# Side-chain swaps in a nanobody against excinuclease ABC subunit B

The target was a Roseobacteraceae sequence annotated as excinuclease ABC subunit B, and may represent a single domain of that protein.

Target sequence: MKWVIALAPLAVMAACASPQQQCLSNATQDLRINAFLIAQTEANLERGFAIDQQQRVTRRPTFCRTEDNGFRFGCADVRVRNVAVPQAINLETERDTLDQLLATRAQLQRRTDTAVAECRRMFPA

The site combined two helical stretches, bearing a mix of hydrophobic, polar and charged side chains, with a short strand. The binder was a 115-residue nanobody.

Starting binder: QLQLVESGGGLVQAGGSMRLSCAASRNIRNYEVGWHRQAPGKQRELVAKILIGATIYADSVKGRFTISRDNTKNTVYLQMNSLKVEDTAVYYCAALVVEGQLRYWGQGTQVTVSS

Backbone model:
């Protein structure tokens, strides 16, 4: 019977972004946020209301084990969940938001293209 | 966790001015940050918000209120001029995180405008 444990180096390392990837991430952030906000605003206009995520925290007394293997009442049982909550919106204001976001998109795209090209020049792959 | 702390609220006479501050615990340059208010018996409403490339005001405050951002202090301001009694409300700062559509809220600051 033969067993062979070959190698194993295991450098399971946390993935680190390269200098180029970090530069690209920073350079594209504004455009990605603009795109997200456009999509969110379009969805709100189509629905006629916004949806916020809210955390609901519920506390109730419960029994818990003490360090000496006893029990006591009055410990907090804390539960947290995300709840989607409809939010009223002003449609005229939401339209104005969308119009402004769209009006700046071309400028953000041009700035992003320039910054991306600079990232690749400064930190070649 | 993003923490938002409002300050600057209080009592002011009609026609007066007041500046609210919203200090963030980390850099929020690229987030949507806004002020909302809730008067007694009314729903919370957007007052103003600031994004990269957009500044939005409710019709009721246009020309009187100005939202601004100081990125070196991670702080957003609401300058309120020509205050009216109907501006009386609890004012909340909110910031929207891009992923997950999660909005962080401050605890609110009371603004009371007396005639």
């Amino acid at each position: 019977m033969k067993w062979v444990i070959a190698l194993a180096p295991l450098a399971v390392m946390a993935a680190c972004a390269s200098p180029q990837q970090q530069c690209l991430s920073n350079a594209t952030q504004d455009l990605r946020i603009n795109a997200f906000l456009i999509a969110q605003t379009e969805a709100n206009l189509e629905r006629g209301f916004a949806i916020d995520q809210q955390q609901r925290v519920t506390r109730r007394p419960t029994f818990c084990r003490t360090e000496d293997n006893g029990f006591r009442f009055g410990c907090a049982d804390v539960r947290v969940r995300n709840v989607a909550v409809p939010q009223a919106i002003n449609l005229e204001t939401e339209r104005d938001t969308l119009d402004q976001l769209l009006a700046t998109r071309a400028q953000l795209q041009r700035r992003t293209d320039t910054a991306v090209a600079e990232c690749r020049r400064m930190f070649p792959a | 966790q993003l923490q938002l702390v409002e300050s600057g609220g209080g009592l002011v006479q009609a026609g007066g001015s007041m500046r609210l501050s919203c200090a963030a615990s980390r850099n929020i340059r690229n987030y949507e940050v806004g002020w909302h208010r809730q008067a007694p018996g009314k729903q919370r409403e957007l007052v103003a918000k600031i994004l990269i490339g957009a500044t939005i005001y409710a019709d009721s405050v246009k020309g009187r209120f100005t939202i601004s951002r100081d990125n070196t202090k991670n702080t957003v301001y609401l300058q309120m001029n020509s205050l009216k009694v109907e501006d009386t409300a609890v004012y909340y700062c909110a910031a929207l995180v891009v992923e997950g559509q999660l909005r962080y809220w401050g605890q609110g600051t009371q603004v009371t405008v007396s005639s």

All structures described here, and all gains, losses and neutral effects, were estimated by computation rather than measured. Residues are numbered sequentially along each chain, without an antibody numbering scheme.

In the starting model, CDR1 lay against the target helix around Asp30 and Ile33. CDR2 spanned that helix and the one carrying Thr97 and Gln100, while CDR3 reached from target Phe36 to the strand at Asp52 and Gln53. Each mutant was compared with its parent, the best design at that point.

## Leucine in place of Gln101

Leucine in place of binder Gln101, in CDR3, was strongly favored by the calculation. Glutamine had rested against target Phe36. Leucine kept that contact, added target Gln40 and formed a main-chain hydrogen bond with target Gln53. A nonpolar side chain probably suited the aromatic ring better and helped seat the loop against the strand. CDR2 also gained contacts, including a hydrogen bond from the binder's Gly53 backbone to target Thr104. This mutant became the parent.

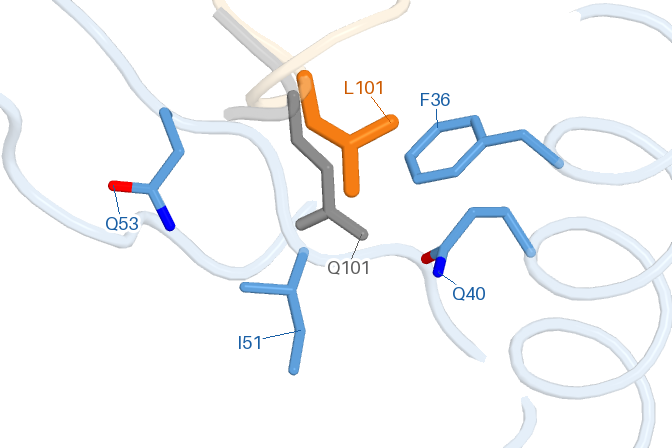
Leucine (orange) in place of binder Gln101 (gray), with target Phe36, Gln40, Ile51 and Gln53 in blue. Throughout, dashed lines are the polar contacts of just the one model drawn; the discussion ignores those that don't recur across predictions.

## Threonine in place of Leu102

Threonine in place of the neighboring binder Leu102 was predicted to be deleterious. Leucine had lain along target Gln53, Gln54 and Gln55, whereas threonine only grazed Gln53, and binder Arg103 lost its main-chain hydrogen bond to that residue. Even polar side chains offer methylene groups for packing, and threonine may have been too small and polar to use them.

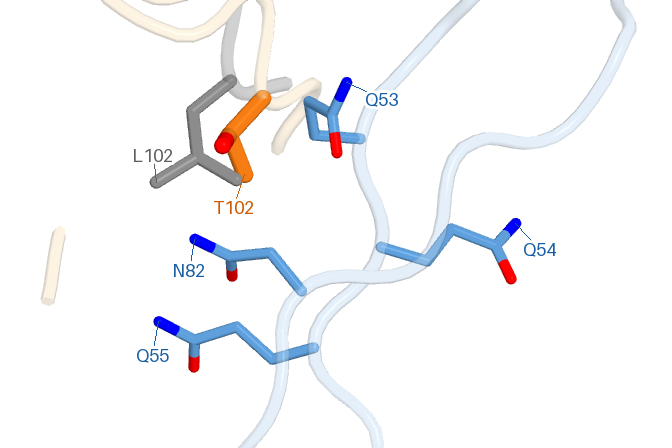
Threonine in place of binder Leu102, beside target Gln53, Gln54 and Gln55.

## Tyrosine in place of Leu101, serine in place of Leu102

The calculation strongly disfavored tyrosine in place of binder Leu101 combined with serine in place of Leu102. Tyrosine preserved the contacts at its position, but serine was left with little hold on the strand, and binder Asn30 came away from target Ile33. The resemblance to the threonine mutant cast suspicion on serine, although the swaps were not tested separately.

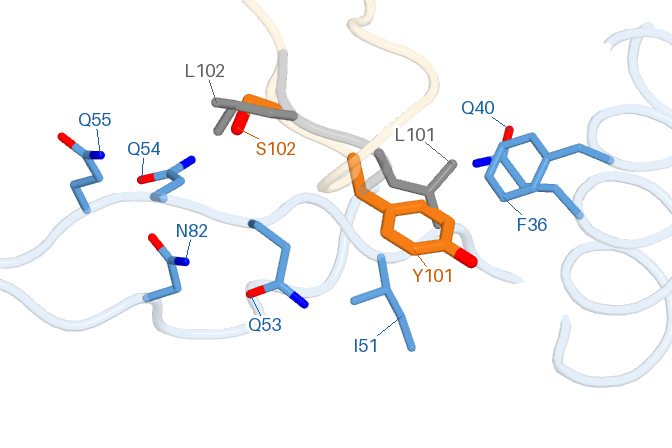
Tyrosine and serine in place of binder Leu101 and Leu102, with target Phe36, Gln40 and Gln53 to Gln55.

## Histidine in place of Ala54

In CDR2, histidine in place of Ala54 was disfavored by the calculation. It retained alanine's packing against target Gln100 and Leu101 and extended to target Thr104. However, the binder's Gly53 backbone lost its bond to that threonine, and binder Ile56 lost touch with target Thr93. The added contact apparently did not repay the disturbance to the loop.

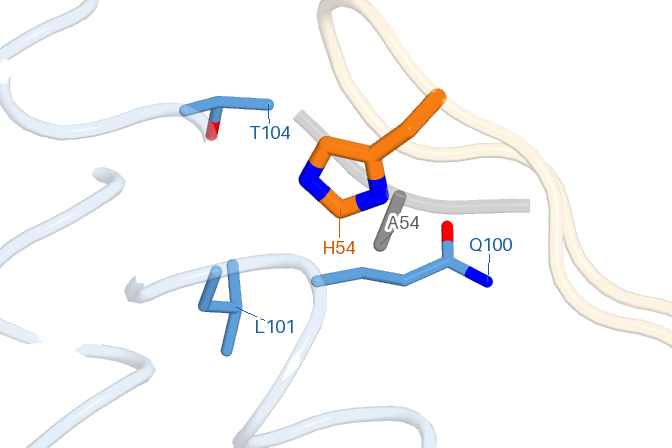
Histidine in place of binder Ala54, near target Gln100, Leu101 and Thr104.

## Asparagine in place of Arg29, threonine in place of Leu101

A mutant with asparagine in place of Arg29 in CDR1 and threonine in place of Leu101 in CDR3 was predicted to be highly deleterious. Arginine had formed a salt bridge with target Asp30, despite lying near the like charge of target Arg111; asparagine found no lasting partner. Threonine touched target Gln53 but gave up the main-chain bond and the packing against Phe36 and Gln40. Binder Lys49 also left target Thr97. Either swap could have accounted for much of the damage.

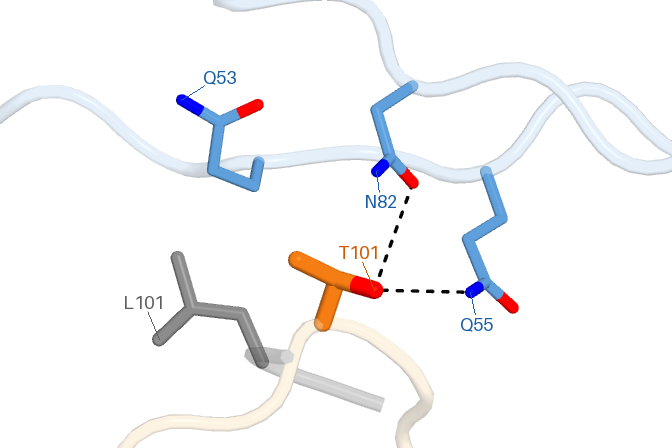
Threonine in place of binder Leu101, with the parent overlaid on the mutant's pose near target Gln53, Gln55 and Asn82.

## Valine in place of Leu101

Valine in place of binder Leu101 was predicted to be deleterious. Like threonine, it touched target Gln53 without the main-chain bond and no longer reached Phe36 or Gln40. Binder Glu99 moved against target Phe36, but binder Asn30 and Lys49 lost hydrogen bonds. Hydrophobicity alone seemed insufficient here, perhaps because a short, beta-branched side chain could not reach the helix while its backbone paired with the strand.

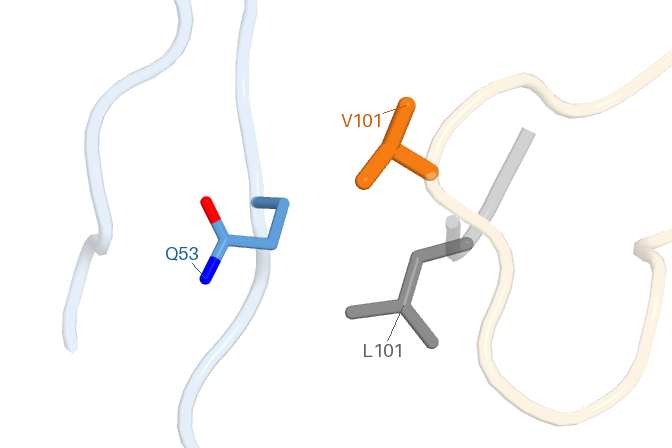
Valine in place of binder Leu101 beside target Gln53, with the parent overlaid on the mutant's pose.

## Glutamine in place of Arg103

Glutamine in place of Arg103, in CDR3, was heavily disfavored by the calculation. Arginine had packed against target Asp52, formed a salt bridge with it and shared a main-chain bond with target Gln53. The mutant could not be placed reliably on the target, suggesting that the charge pair helped anchor the loop.

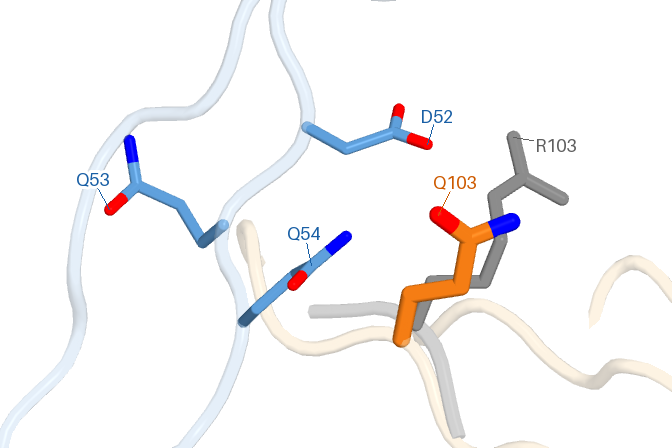
Glutamine in place of binder Arg103, superimposed on the parent's pose by target Asp52, Gln53 and Gln54.

## Histidine in place of Ile52

Histidine in place of Ile52, in CDR2, was predicted to be strongly deleterious. Isoleucine had leaned on target Asp30, and histidine touched both Asp30 and Ile33. Meanwhile, binder Gly53 lost its bond to target Thr104, and binder Ala54 parted from target Leu101. Fitting the polar ring against one helix may have drawn the loop away from the other.

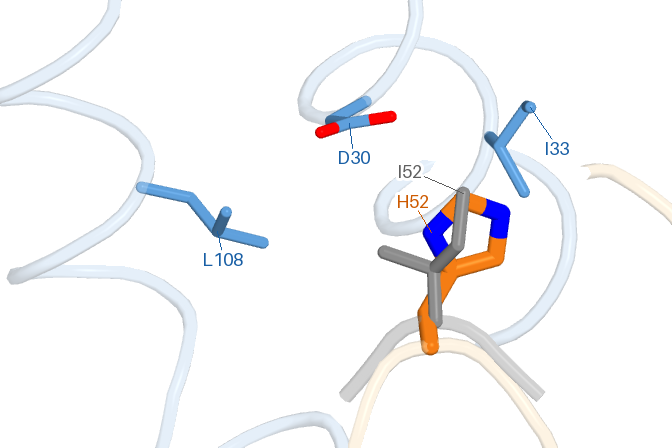
Histidine in place of binder Ile52, with target Asp30, Ile33 and Leu108.

## Glutamate in place of Lys49

The calculation strongly disfavored glutamate in place of Lys49 in CDR2. Lysine had packed against target Thr97 and hydrogen-bonded to it, but the mutant yielded no dependable binding arrangement. The charge reversal would have put a carboxylate near target Glu94, so repulsion plausibly compounded the loss of lysine's contacts.

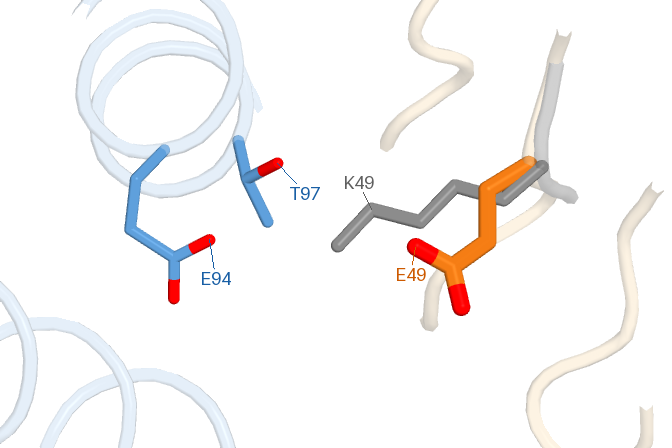
Glutamate in place of binder Lys49, superimposed on the parent's pose by target Glu94 and Thr97.

## Valine in place of Ile56, methionine in place of Glu99

Together, valine in place of Ile56 in CDR2 and methionine in place of Glu99 in CDR3 were predicted to be beneficial. Glutamate had made no consistent contact, whereas methionine settled on target Ile33 and Phe36. Valine kept isoleucine's contacts with target Thr93, Asp96 and Thr97 but not Gln100, and the bond from binder Gly53 to target Thr104 disappeared. Covering the hydrophobic patch with a flexible nonpolar chain was a plausible source of the gain, but neither swap was isolated. Both were carried forward in the new parent.

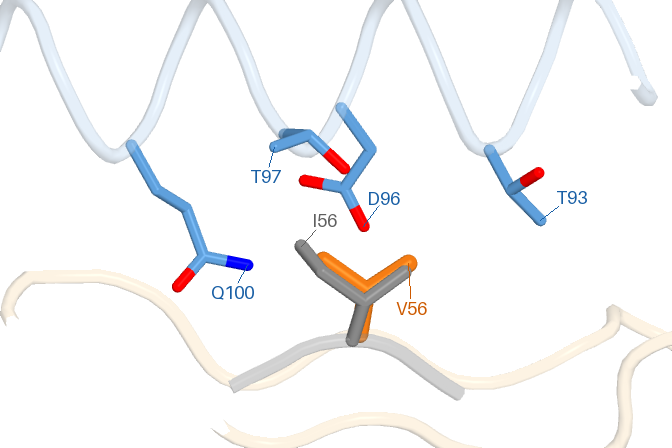
Valine in place of binder Ile56, with target Thr93, Asp96, Thr97 and Gln100.

## Leucine in place of Ile52

Leucine in place of binder Ile52 was disfavored by the calculation. It kept the contact with target Asp30 and added Ile33. Elsewhere, binder Lys62 gained a salt bridge with target Asp96, while binder Lys49 lost the one it made with target Glu94 in the parent. That even an isomer fell short suggested that isoleucine's shape mattered.

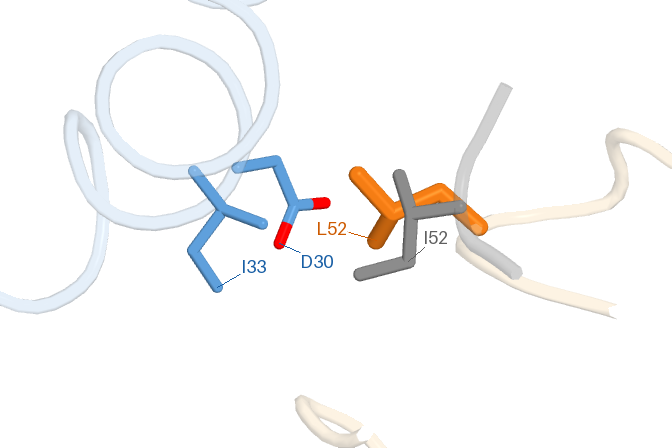
Leucine in place of binder Ile52, beside target Asp30 and Ile33.

## Aspartate in place of Ala54, tryptophan in place of Leu101

Aspartate in place of binder Ala54, paired with tryptophan in place of binder Leu101, was predicted to be severely deleterious. In the parent, alanine had touched target Gln100 and leucine had linked target Phe36 and Gln40 to the strand. No trustworthy pose emerged for the mutant. A poorly accommodated charge, an oversized ring or both could have been responsible.

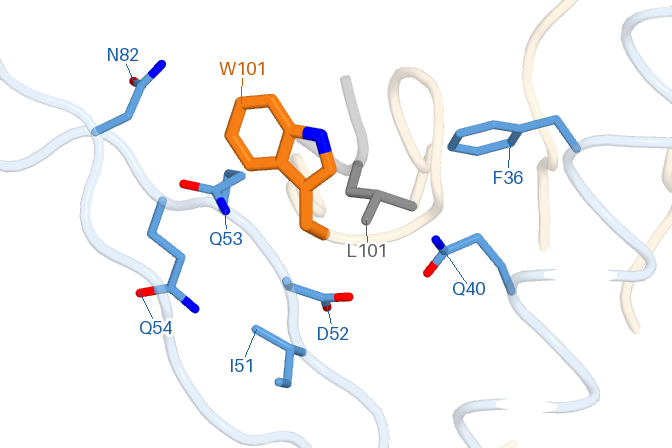
Tryptophan in place of binder Leu101, superimposed on the parent's pose near target Phe36, Gln40 and Ile51 to Gln54.

## Glutamate in place of Thr55

Glutamate in place of Thr55, in CDR2, was predicted to be neutral. Both residues hydrogen-bonded to target Gln100 through the backbone, which probably explained why the side chain made little difference. The parent kept threonine.

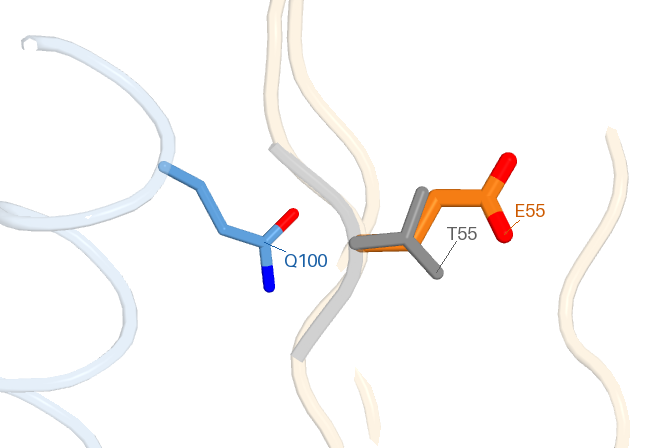
Glutamate in place of binder Thr55, next to target Gln100.

## Lysine in place of Gly53

Lysine in place of Gly53, also in CDR2, was strongly disfavored by the calculation. Glycine had only brushed target Gln100, Leu101 and Thr104. Lysine brought a positive charge close to target Arg111, and new contacts from binder Lys62 and Val98 did not compensate. Repulsion was a likely cause, though losing glycine's backbone freedom may also have mattered.

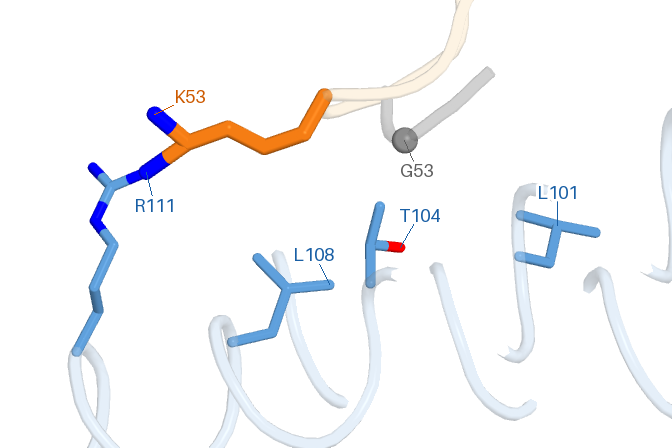
Lysine in place of binder Gly53, with target Leu101, Thr104, Leu108 and Arg111.

## Valine in place of Lys49

With valine in place of binder Lys49, the effect was predicted to be highly deleterious. The parent's lysine had formed a salt bridge with target Glu94 as well as engaging Thr97, and without it the binder's placement became uncertain. Since valine introduced no negative charge, the result pointed to a need for lysine's own reach and amino group.

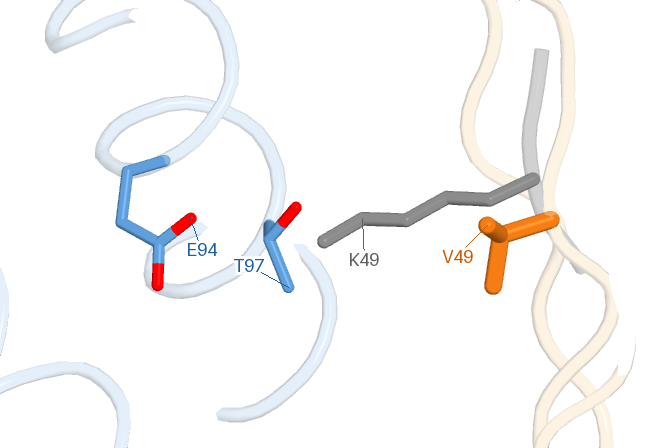
Valine in place of binder Lys49, superimposed on the parent's pose by target Glu94 and Thr97.

## Isoleucine in place of Leu102

Isoleucine in place of binder Leu102 was neither favored nor disfavored by the calculation, and was not kept. It packed against target Gln53 but lacked leucine's contacts with Gln54 and Gln55. Those contacts therefore appeared dispensable, and the earlier threonine mutant more likely suffered from its weak hold on target Gln53.

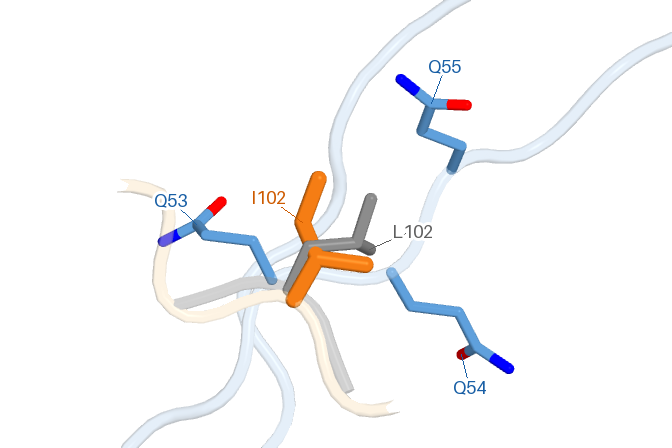
Isoleucine in place of binder Leu102, along target Gln53, Gln54 and Gln55.

## Tyrosine in place of Ala54

Tyrosine in place of binder Ala54 was predicted to be neutral, so alanine stayed. Where alanine had touched only target Gln100, the ring also reached target Leu37, Thr97 and Leu101. In exchange, binder Lys49 lost its salt bridge, and binder Leu51 and Ile52 left target Leu37 and Asp30, respectively. The position could evidently take a large residue, but gains and losses seemed to cancel.

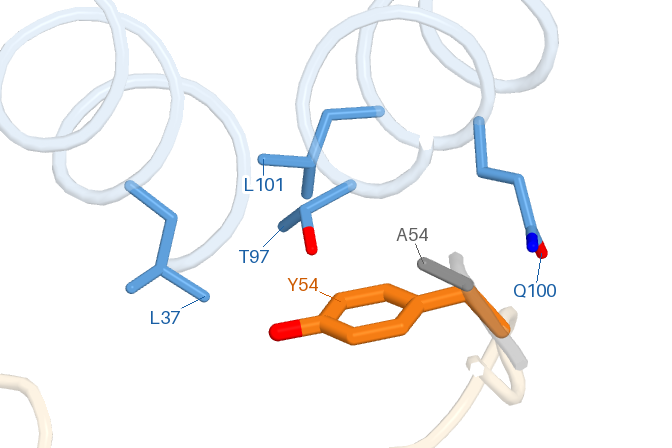
Tyrosine in place of binder Ala54, among target Leu37, Thr97, Gln100 and Leu101.

## Serine in place of Arg103

Serine in place of binder Arg103 was predicted to be strongly deleterious. A hydrogen bond to target Asp52 replaced arginine's salt bridge and packing, and binder Val56 lost contact with target Asp96. As with glutamine, a neutral polar group appeared to be a poor substitute for a long, charged one.

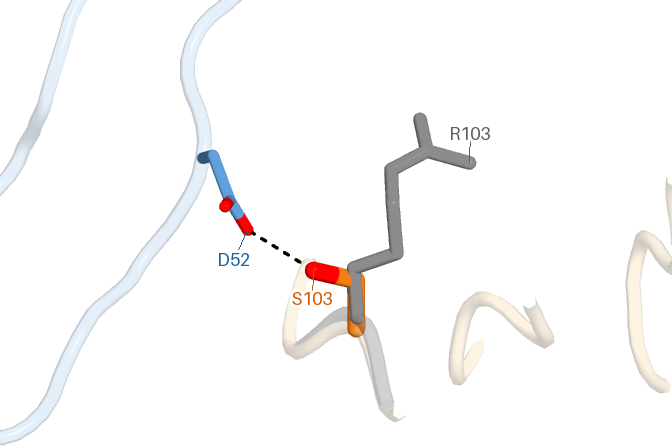
Serine in place of binder Arg103, beside target Asp52.

## The resulting design and what the predictions favored

The best design carried valine in place of Ile56, methionine in place of Glu99 and leucine in place of Gln101. The calculation strongly favored it over the starting nanobody, although its interface was predicted with only moderate confidence.

Final binder: QLQLVESGGGLVQAGGSMRLSCAASRNIRNYEVGWHRQAPGKQRELVAKILIGATVYADSVKGRFTISRDNTKNTVYLQMNSLKVEDTAVYYCAALVVMGLLRYWGQGTQVTVSS

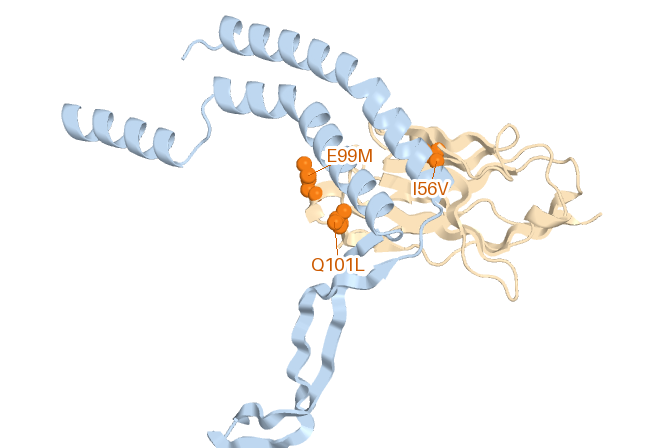
The final complex, with the target in pale blue, the binder in pale orange and binder Val56, Met99 and Leu101 as orange spheres.

In CDR3, the predictions favored nonpolar side chains long enough to cover the helix and meet the strand. Leucine at binder position 101, against target Phe36 and Gln40, gave the clearest gain, and either leucine or isoleucine served at 102. Methionine at 99, over target Ile33 and Phe36, was favored as part of a pair with valine at 56 in CDR2.

They also favored long, positive side chains facing the target's acids: binder Arg103 at target Asp52, and binder Lys49 at target Glu94 and Thr97. Binder Arg29 paired with target Asp30, though its contribution was never isolated. CDR2 fared best with isoleucine at 52 and glycine at 53, and tolerated tyrosine at 54 or glutamate at 55 without gain.

The predictions argued against removing the binder's positive charges at 49 and 103, placing lysine at 53 near target Arg111, shortening the side chains at 101 and 102, or introducing histidine at 52 or 54. Extra contacts in CDR2 were a poor guide on their own, since they repeatedly came at the expense of neighboring ones.